The binder, a nanobody, covers a patch of a DUF4276 family protein from Acidithiobacillus where a strand, the loop leading into it and the face of a neighbouring helix lie together. Every structure and every statement about binding here comes from computation, not from experiment.

Target sequence: MNIYLVVEGEKTETLVYNKWIGYTNNSLRVVRSISDVSVNNVYMIVGNGWPCYLDRIKAAVEDVCTKTDAHGLQLFSRLVVAVDTETVTVEEKTAEITKTVTEALNGSHMAFDLHVVAQHFCIEAWFLGNKNLVLHTQLALSKEDIKNYNVSKLDPELLCVPSNSSVGSKAQYAEKYLARLIKDKFPKSSYSKNDPGPILHEKYYKSIVSRFNNAGHIQSFGSFIKAFT

Starting nanobody: QVQLVESGGGLVQAGGSLRLSCAASGAISSIDSMTWFRQAPGKEREFVAAVGLKTDIITYLPSVKGRFTISRDNAKNTVYLQMSSLKPEDTAVYYCGGSTALYSSRAEFIDYWGQGTQVTVSS

Modelled complex:
């Protein structure tokens, strides 16, 4: 099974997906060149943000419909589109992506599976689901964040921005909250979009899986599991 | 775990109509699309129609478009295939499939299968 994957952001998503796909399914290998696609590969491309992301999805649909292996057989059997929901619901974002895919087909038969990995409301909301960032941690930088919204107990997808916050969006707040937690838990590490740090480790990934399975939190993470298993 | 049960098959004369039902039970929130396939004797399973449960995508095999209609009743967790203007070449076992994909037209990616229901169209 070869998967065509479009991720929205070129930094966090590419780094995290490159690791987490293998932790989810060790038979899959991420590649970044179409010439490297053979068997059980995930060909990952970057969508370059909105609105350019829609054009990349249309190009991905064309590739999935037209690319063949050395024997002339269909190269890709699954299209996966990963996207932050930001200010809309999972259902609204999923409908938007699906409409883009069906319009790009322009009446042609969809001879592939479609998955939308809707990261509600941003991918950092998933990363905040690791309750071990809070448990047995000397909270210094994140102390006020925990008072405002304790992500070890409350669903990170329902995160509330403090009324006195200077950040411009819920996603920006989630990123800064995560960075403070990571620094408190791992003083020799950091989190940024260019360097996700401990999030790339399998133990971190397993804590997210545990949060999803056992607490029923970060429900949008289920779409990642579905897409790559 | 999801169970799918097809019903509504039978014998009908050419030009007649049938309505197939696929009732879903169990962990039905785990599936995001439902697809009808058919298999004639000695042939591979053929895609007939699909519906996205979260997206309202509906697609048909070209040879059945305009004759068959897929629909659903969310209150009953049931998907229907209304078949009209039936032809002898529509004779097959009809299978309902459930997938975790938002859309699937490929039998190898169906996660849950029903047992099938026989449709026989006499000339």
């Amino acid at each position: 099974m070869n998967i065509y994957l479009v991720v929205e952001g070129e930094k966090t998503e590419t780094l995290v997906y490159n690791k987490w796909i293998g932790y989810t399914n060790n038979s899959l290998r991420v590649v970044r060149s179409i010439s490297d696609v053979s068997v059980n590969n995930v060909y990952m491309i970057v969508g370059n943000g909105w609105p350019c992301y829609l054009d990349r999805i249309k190009a991905a649909v064309e590739d999935v419909c037209t690319k063949t292996d050395a024997h002339g057989l269909q190269l890709f059997s699954r299209l996966v589109v990963a996207v932050d929901t930001e200010t809309v619901t999972v259902e609204e974002k999923t409908a938007e992506i699906t409409k883009t895919v069906t319009e790009a087909l322009n009446g042609s038969h969809m001879a592939f599976d479609l998955h939308v990995v809707a990261q509600h409301f941003c991918i950092e909301a998933w990363f905040l689901g690791n309750k071990n960032l809070v448990l047995h941690t000397q909270l210094a930088l994140s102390k006020e964040d925990i008072k405002n919204y304790n992500v070890s107990k409350l669903d990170p997808e329902l995160l509330c921005v403090p009324s006195n916050s200077s950040v411009g969006s819920k996603a920006q707040y989630a990123e800064k909250y995560l960075a403070r937690l990571i620094k408190d838990k791992f003083p020799k590490s950091s989190y940024s979009k260019n360097d996700p740090g401990p999030i790339l480790h399998e133990k971190y990934y397993k804590s997210i899986v545990s949060r999803f399975n056992n607490a029923g939190h970060i429900q949008s993470f289920g779409s990642f599991i579905k897409a790559f298993t | 775990q999801v169970q799918l049960v097809e019903s509504g098959g039978g014998l009908v004369q050419a030009g007649g109509s049938l309505r197939l039902s696929c009732a879903a039970s169990g962990a039905i929130s785990s599936i995001d699309s439902m697809t009808w396939f058919r298999q004639a004797p000695g042939k591979e399973r053929e895609f007939v129609a699909a519906v996205g449960l979260k997206t309202d995508i509906i697609t048909y095999l070209p040879s059945v478009k305009g004759r068959f209609t897929i629909s659903r009743d969310n209150a009953k967790n049931t998907v229907y295939l209304q078949m009209s203007s039936l032809k002898p070449e529509d004779t097959a076992v009809y299978y309902c499939g459930g997938s975790t994909a938002l859309y699937s037209s490929r039998a190898e990616f169906i996660d849950y299968w029903g047992q099938g229901t026989q449709v026989t169209v006499s000339s």

Residues are numbered sequentially along each chain, not by an antibody scheme. At the start, the binder's CDR3 lies along target strand D113 to V116 and reaches the loop at M110, while CDR2 rests on the target helix carrying T98 and T102.

## Step 1: Y103→W

Relative to the starting design, Y103→W greatly weakens the predicted association with the target. In CDR3, the tyrosine lies against target M110, and its backbone hydrogen bonds to that of target L114. The tryptophan variant cannot be placed reliably, so crowding by the larger ring is only a possible cause. Tyrosine stays.

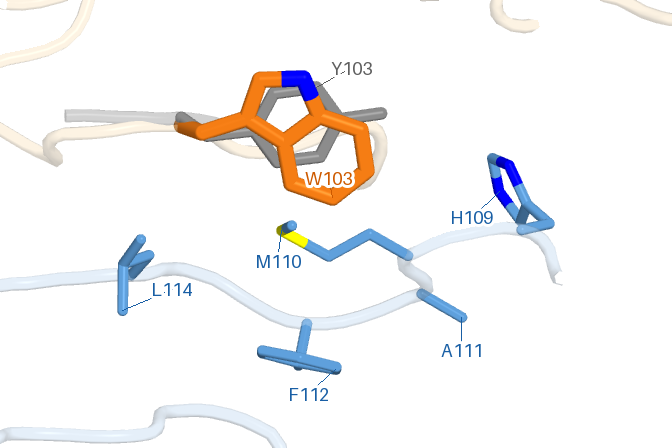
Y103→W is overlaid on the earlier design's pose, with the old side chain gray, the new one orange and target residues H109, M110, A111, F112 and L114 blue. Only one of the repeated predictions is pictured each time, with dashes for its possible hydrogen bonds; a bond that most other predictions lack is treated as absent in the text.

## Step 2: F109→Y

The F109→Y variant, also built from the starting design, is predicted to be a much weaker binder. This CDR3 phenylalanine touches target M1, S77 and D113. Tyrosine adds only a hydroxyl, which may be hard to accommodate there, but no dependable model of the complex emerges to confirm this. The replacement is dropped.

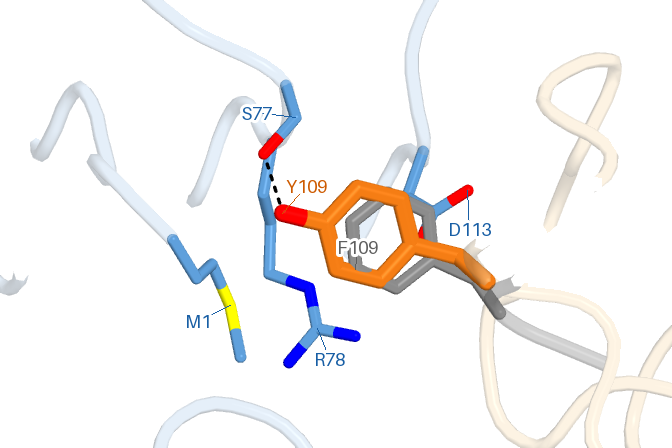
F109→Y is shown with target M1, S77, R78 and D113.

## Step 3: T55→V

Predicted binding after T55→V is stronger. The CDR2 threonine contacts T98 on the target helix, and valine keeps that contact while also reaching target T94. The two side chains have nearly the same shape, with a methyl in place of a hydroxyl, so this helix face probably prefers a nonpolar partner. V55 is carried forward.

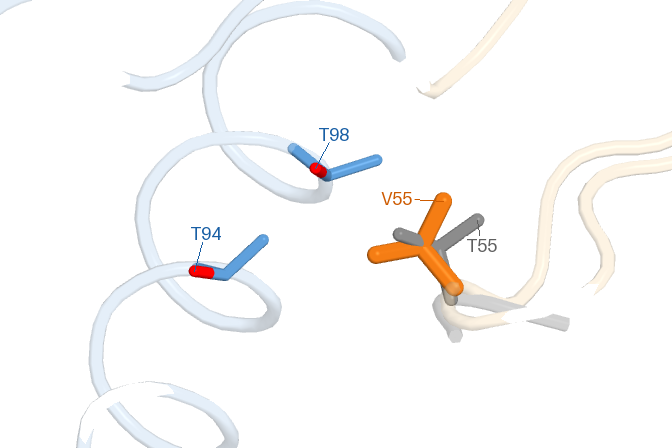
T55→V is shown beside target T94 and T98.

## Step 4: I57→F

Relative to the best design so far, I57→F sharply weakens the modelled association. In that design, the CDR2 isoleucine sits between T98 and T102 of the target helix and M110 of the target loop. A rigid ring may suit this space poorly, although the variant's position on the target is too uncertain to tell. Isoleucine is retained.

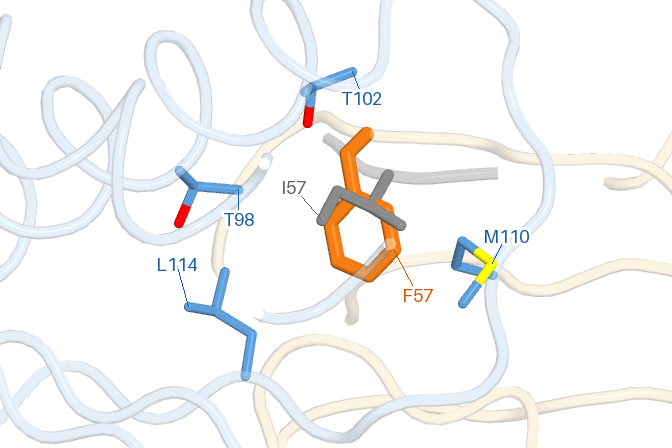
I57→F is shown with target T98, T102, M110 and L114.

## Step 5: L102→M

Built from the best design so far, the L102→M variant is expected to bind far more weakly. The CDR3 leucine contacts target T94, H115 and V116, and pairs through its backbone with target L114. Methionine yields no trustworthy binding arrangement. Its longer, more flexible chain may support that pairing less well, and it is not adopted.

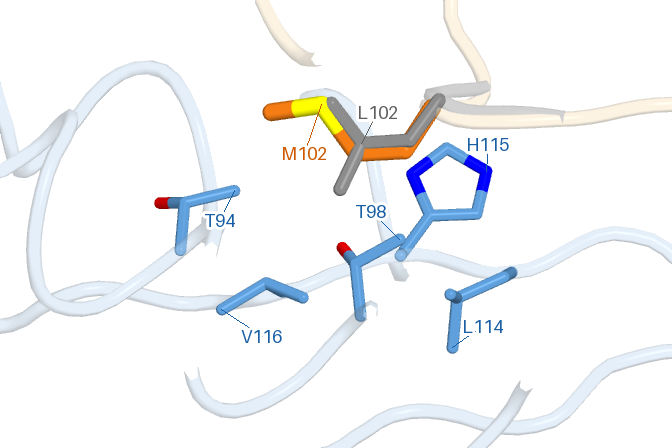
L102→M is shown among target T94, T98, L114, H115 and V116.

## Step 6: F109→V

Computed binding after F109→V is weaker. Where phenylalanine spans target M1, S77 and D113, valine reaches only D113. Elsewhere, binder V55 loses touch with target T94. Valine is nonpolar but appears too short to cover this part of the surface, and F109 stays.

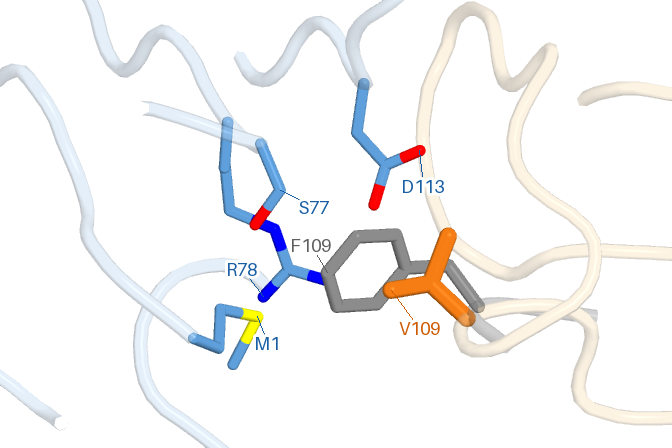
F109→V is shown against target M1, S77, R78 and D113.

## Step 7: S104→V

Compared with the best design so far, S104→V greatly weakens the predicted association. The CDR3 serine hydrogen bonds to target D113, which a valine side chain cannot do. Placing a nonpolar group beside the carboxylate is a plausible cost, but the variant has no reliable placement from which to read contacts. Serine is kept.

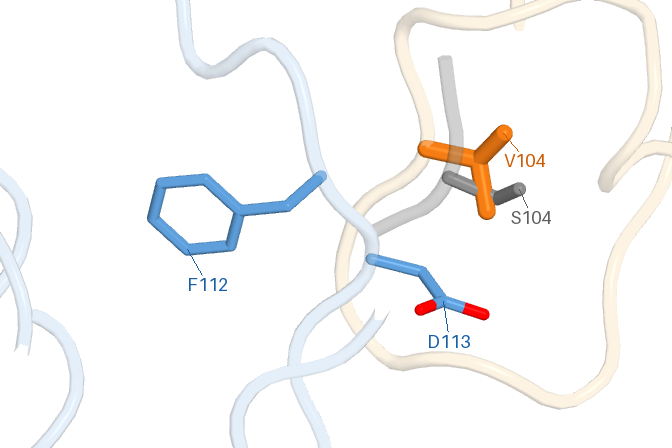
S104→V is shown next to target F112 and D113.

## Step 8: S104→L

The S104→L variant of the best design so far is a far weaker binder in the prediction. Leucine also removes the hydroxyl that can bond to target D113, and again the complex is left unresolved. Together, the two replacements suggest a need for serine's polarity, its small size or both. S104 remains.

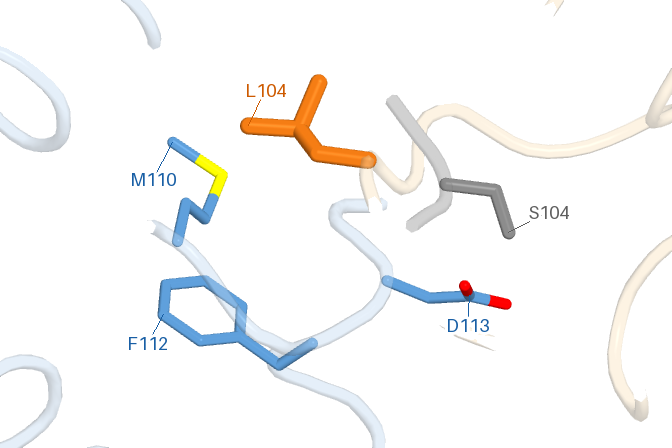
S104→L is overlaid on the earlier design's pose, with target M110, F112 and D113.

## Step 9: S30→Q

Modelled binding after S30→Q is about the same. In CDR1, serine only grazes target K226, and the longer glutamine does no more. Binder L102 loses its contact with target H115, with little net effect. Position 30 seems peripheral enough to accept either polar side chain, and the design keeps serine.

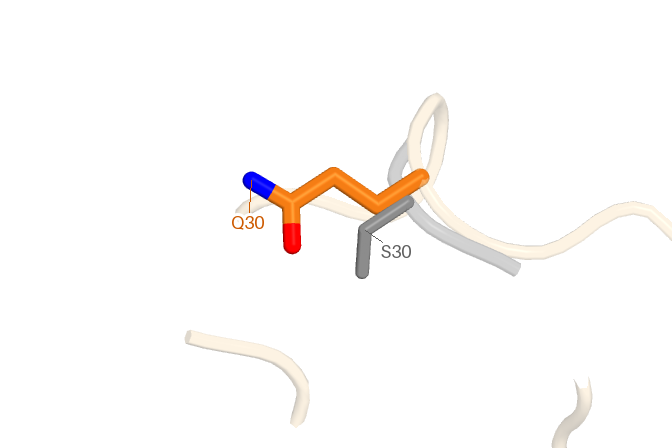
S30→Q is shown with no target residue near enough to be drawn.

## Step 10: Y103→W with V55 present

Relative to the best design so far, which now carries V55, Y103→W weakens the computed association. This time the contacts can be read. Tryptophan still rests on target M110 and keeps the backbone pairing with target L114, but lacks the hydrogen bond that tyrosine makes to the M110 backbone in this design. Binder V55 also loses target T94. The larger ring appears to offer nothing in return, and it is set aside.

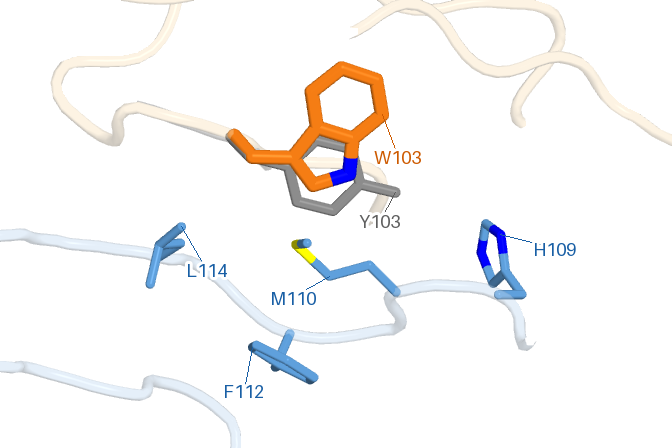
Y103→W is shown with target H109, M110, F112 and L114.

## Step 11: L102→V

The L102→V variant, made from the best design so far, is predicted to be the stronger binder. Valine preserves the backbone pairing with target L114 and the contacts with T94 and V116, and now packs against L114 instead of H115. Elsewhere, binder S30 gains a backbone hydrogen bond to target K226, and binder V55 reaches target A95.

Given the result with methionine, a compact side chain may let the binder settle closer. Valine's β-branching also favors the extended backbone used in strand pairing. V102 is carried forward with V55.

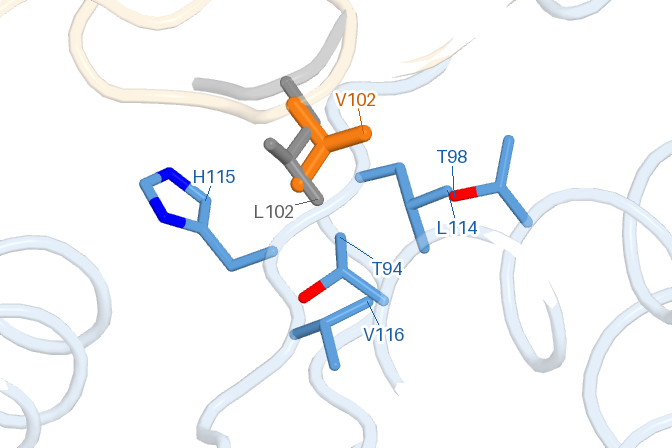
L102→V is shown with target T94, T98, L114, H115 and V116.

## Step 12: I57→Y

Binding after I57→Y is expected to be weaker. Tyrosine touches the same target residues as isoleucine, T98, T102 and M110, so the contacts do not explain the difference. Both aromatic replacements at this position fare worse, which suggests that the space between helix and loop suits a smaller aliphatic group. I57 stays.

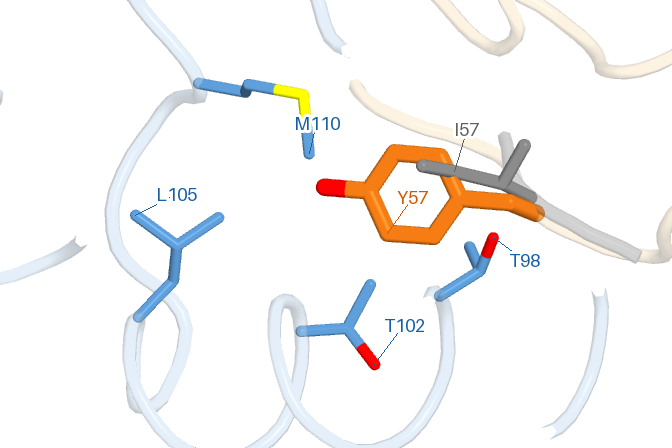
I57→Y is shown near target T98, T102, L105 and M110.

## Step 13: Y103→L

Against the best design so far, Y103→L greatly strengthens the predicted association. Leucine gives up tyrosine's hydrogen bond to the target M110 backbone, but still packs against M110 and pairs with the backbone of target L114.

The surrounding interface shifts. Binder T59 now touches target M110 and hydrogen bonds to its backbone, and framework P62 takes over from F47 against target H109. Binder I57 loses target M110, and binder S30 loses its bond to target K226. Since tryptophan has the opposite effect, a reasonable inference is that less bulk at position 103 lets the target loop seat better against the nanobody. L103 joins V55 and V102.

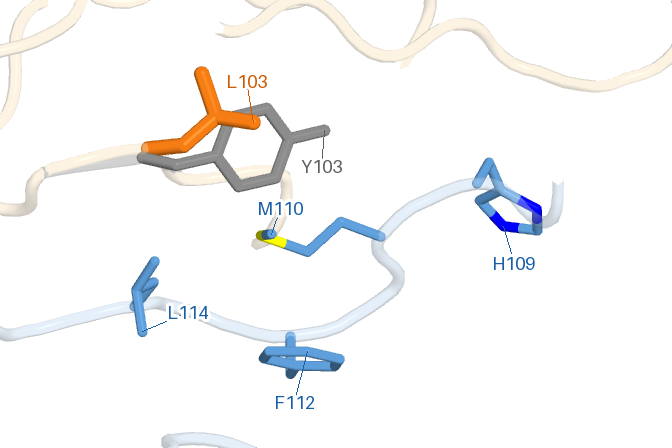
Y103→L is shown beside target H109, M110, F112 and L114.

## Step 14: F109→L

Built from the best design so far, the F109→L variant is modelled as neither clearly stronger nor weaker. Phenylalanine here contacts target M1, S77, R78 and D113, and leucine keeps all but R78. Binder A101 gains a contact with target D113, while binder K54 comes near the like charge of target K226. A branched aliphatic chain with enough reach can apparently stand in for the ring, but with no clear gain, F109 is retained.

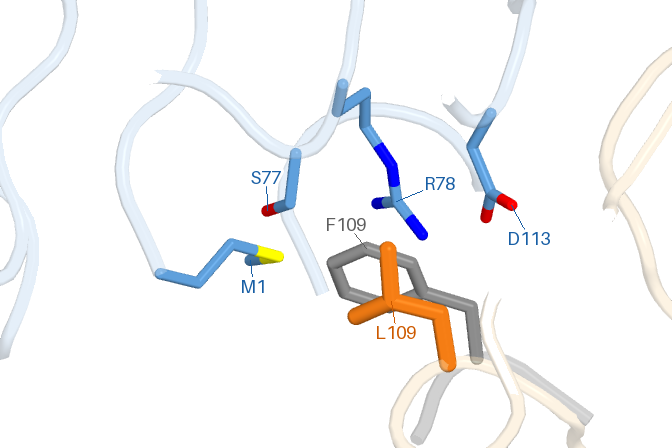
F109→L is shown among target M1, S77, R78 and D113.

## Step 15: F109→M

Predicted binding after F109→M is much weaker. Methionine holds target M1 and D113 but loses S77 and R78. New contacts from binder F47 to target H109 and from binder A101 to target D113 do not compensate. Valine also loses S77 whereas leucine keeps it, so covering that residue may matter, though this does not account for the size of the drop. Phenylalanine stays.

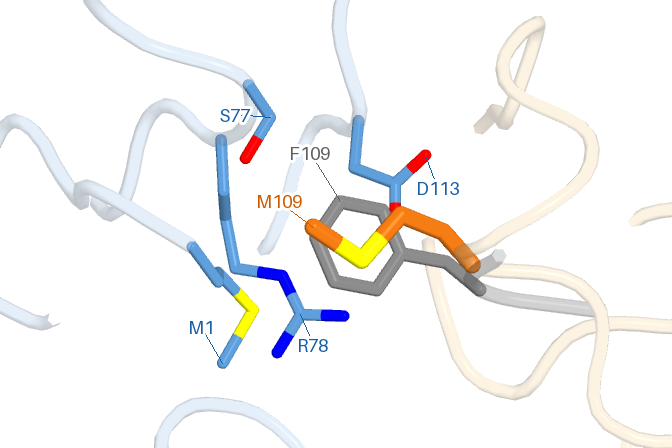
F109→M is shown with target M1, S77, R78 and D113.

## Step 16: T59→F

Relative to the best design so far, T59→F greatly weakens the computed association. At this CDR2 position, phenylalanine keeps the contact with target M110 and adds target L105, but forfeits threonine's hydrogen bond to the M110 backbone. Binder V102 picks up target T94 and H115, while binder K54 approaches target K226. The lost bond and the neighbouring positive charges may outweigh the added packing. T59 is kept.

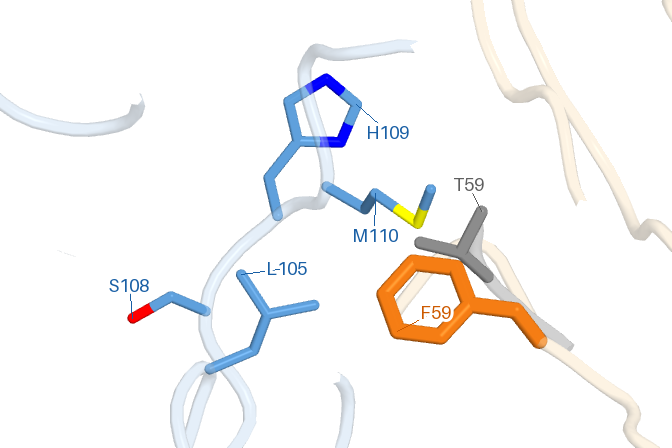
T59→F is shown near target L105, S108, H109 and M110.

## The resulting design

The best design overall is that of step 13, carrying T55→V/L102→V/Y103→L. It is predicted to bind far more strongly than the starting nanobody, and its interface is modelled with confidence.

Final sequence: QVQLVESGGGLVQAGGSLRLSCAASGAISSIDSMTWFRQAPGKEREFVAAVGLKVDIITYLPSVKGRFTISRDNAKNTVYLQMSSLKPEDTAVYYCGGSTAVLSSRAEFIDYWGQGTQVTVSS

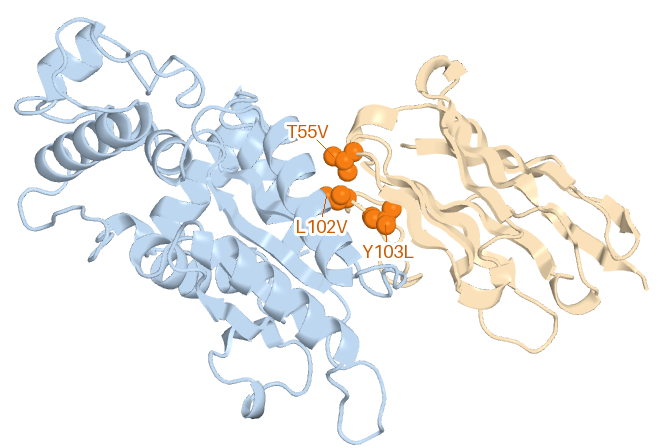
The whole final complex is shown with the target pale blue, the binder pale orange and the side chains that differ from the start as orange spheres.

## What the target wants from a binder

The predictions favor a CDR3 whose backbone pairs with target L114 at positions 102 and 103, carrying modest, branched, nonpolar side chains: valine against target L114 and V116, and leucine against target M110. Binder position 104 does best as a serine bonded to target D113, and position 109 as phenylalanine or leucine covering target M1, S77 and D113. Binder T100, A101, S105 and R106 also make contacts, as does framework P62, but their preferences are untested.

In CDR2, the predictions favor valine at 55 and isoleucine at 57 against the target helix, with threonine at 59 bonding to the target M110 backbone. They disfavor aromatic rings at binder positions 57 and 59, methionine at 102, tryptophan at 103, valine or leucine at 104, and tyrosine, valine or methionine at 109. Across this site, close fit appears to count for more than added bulk.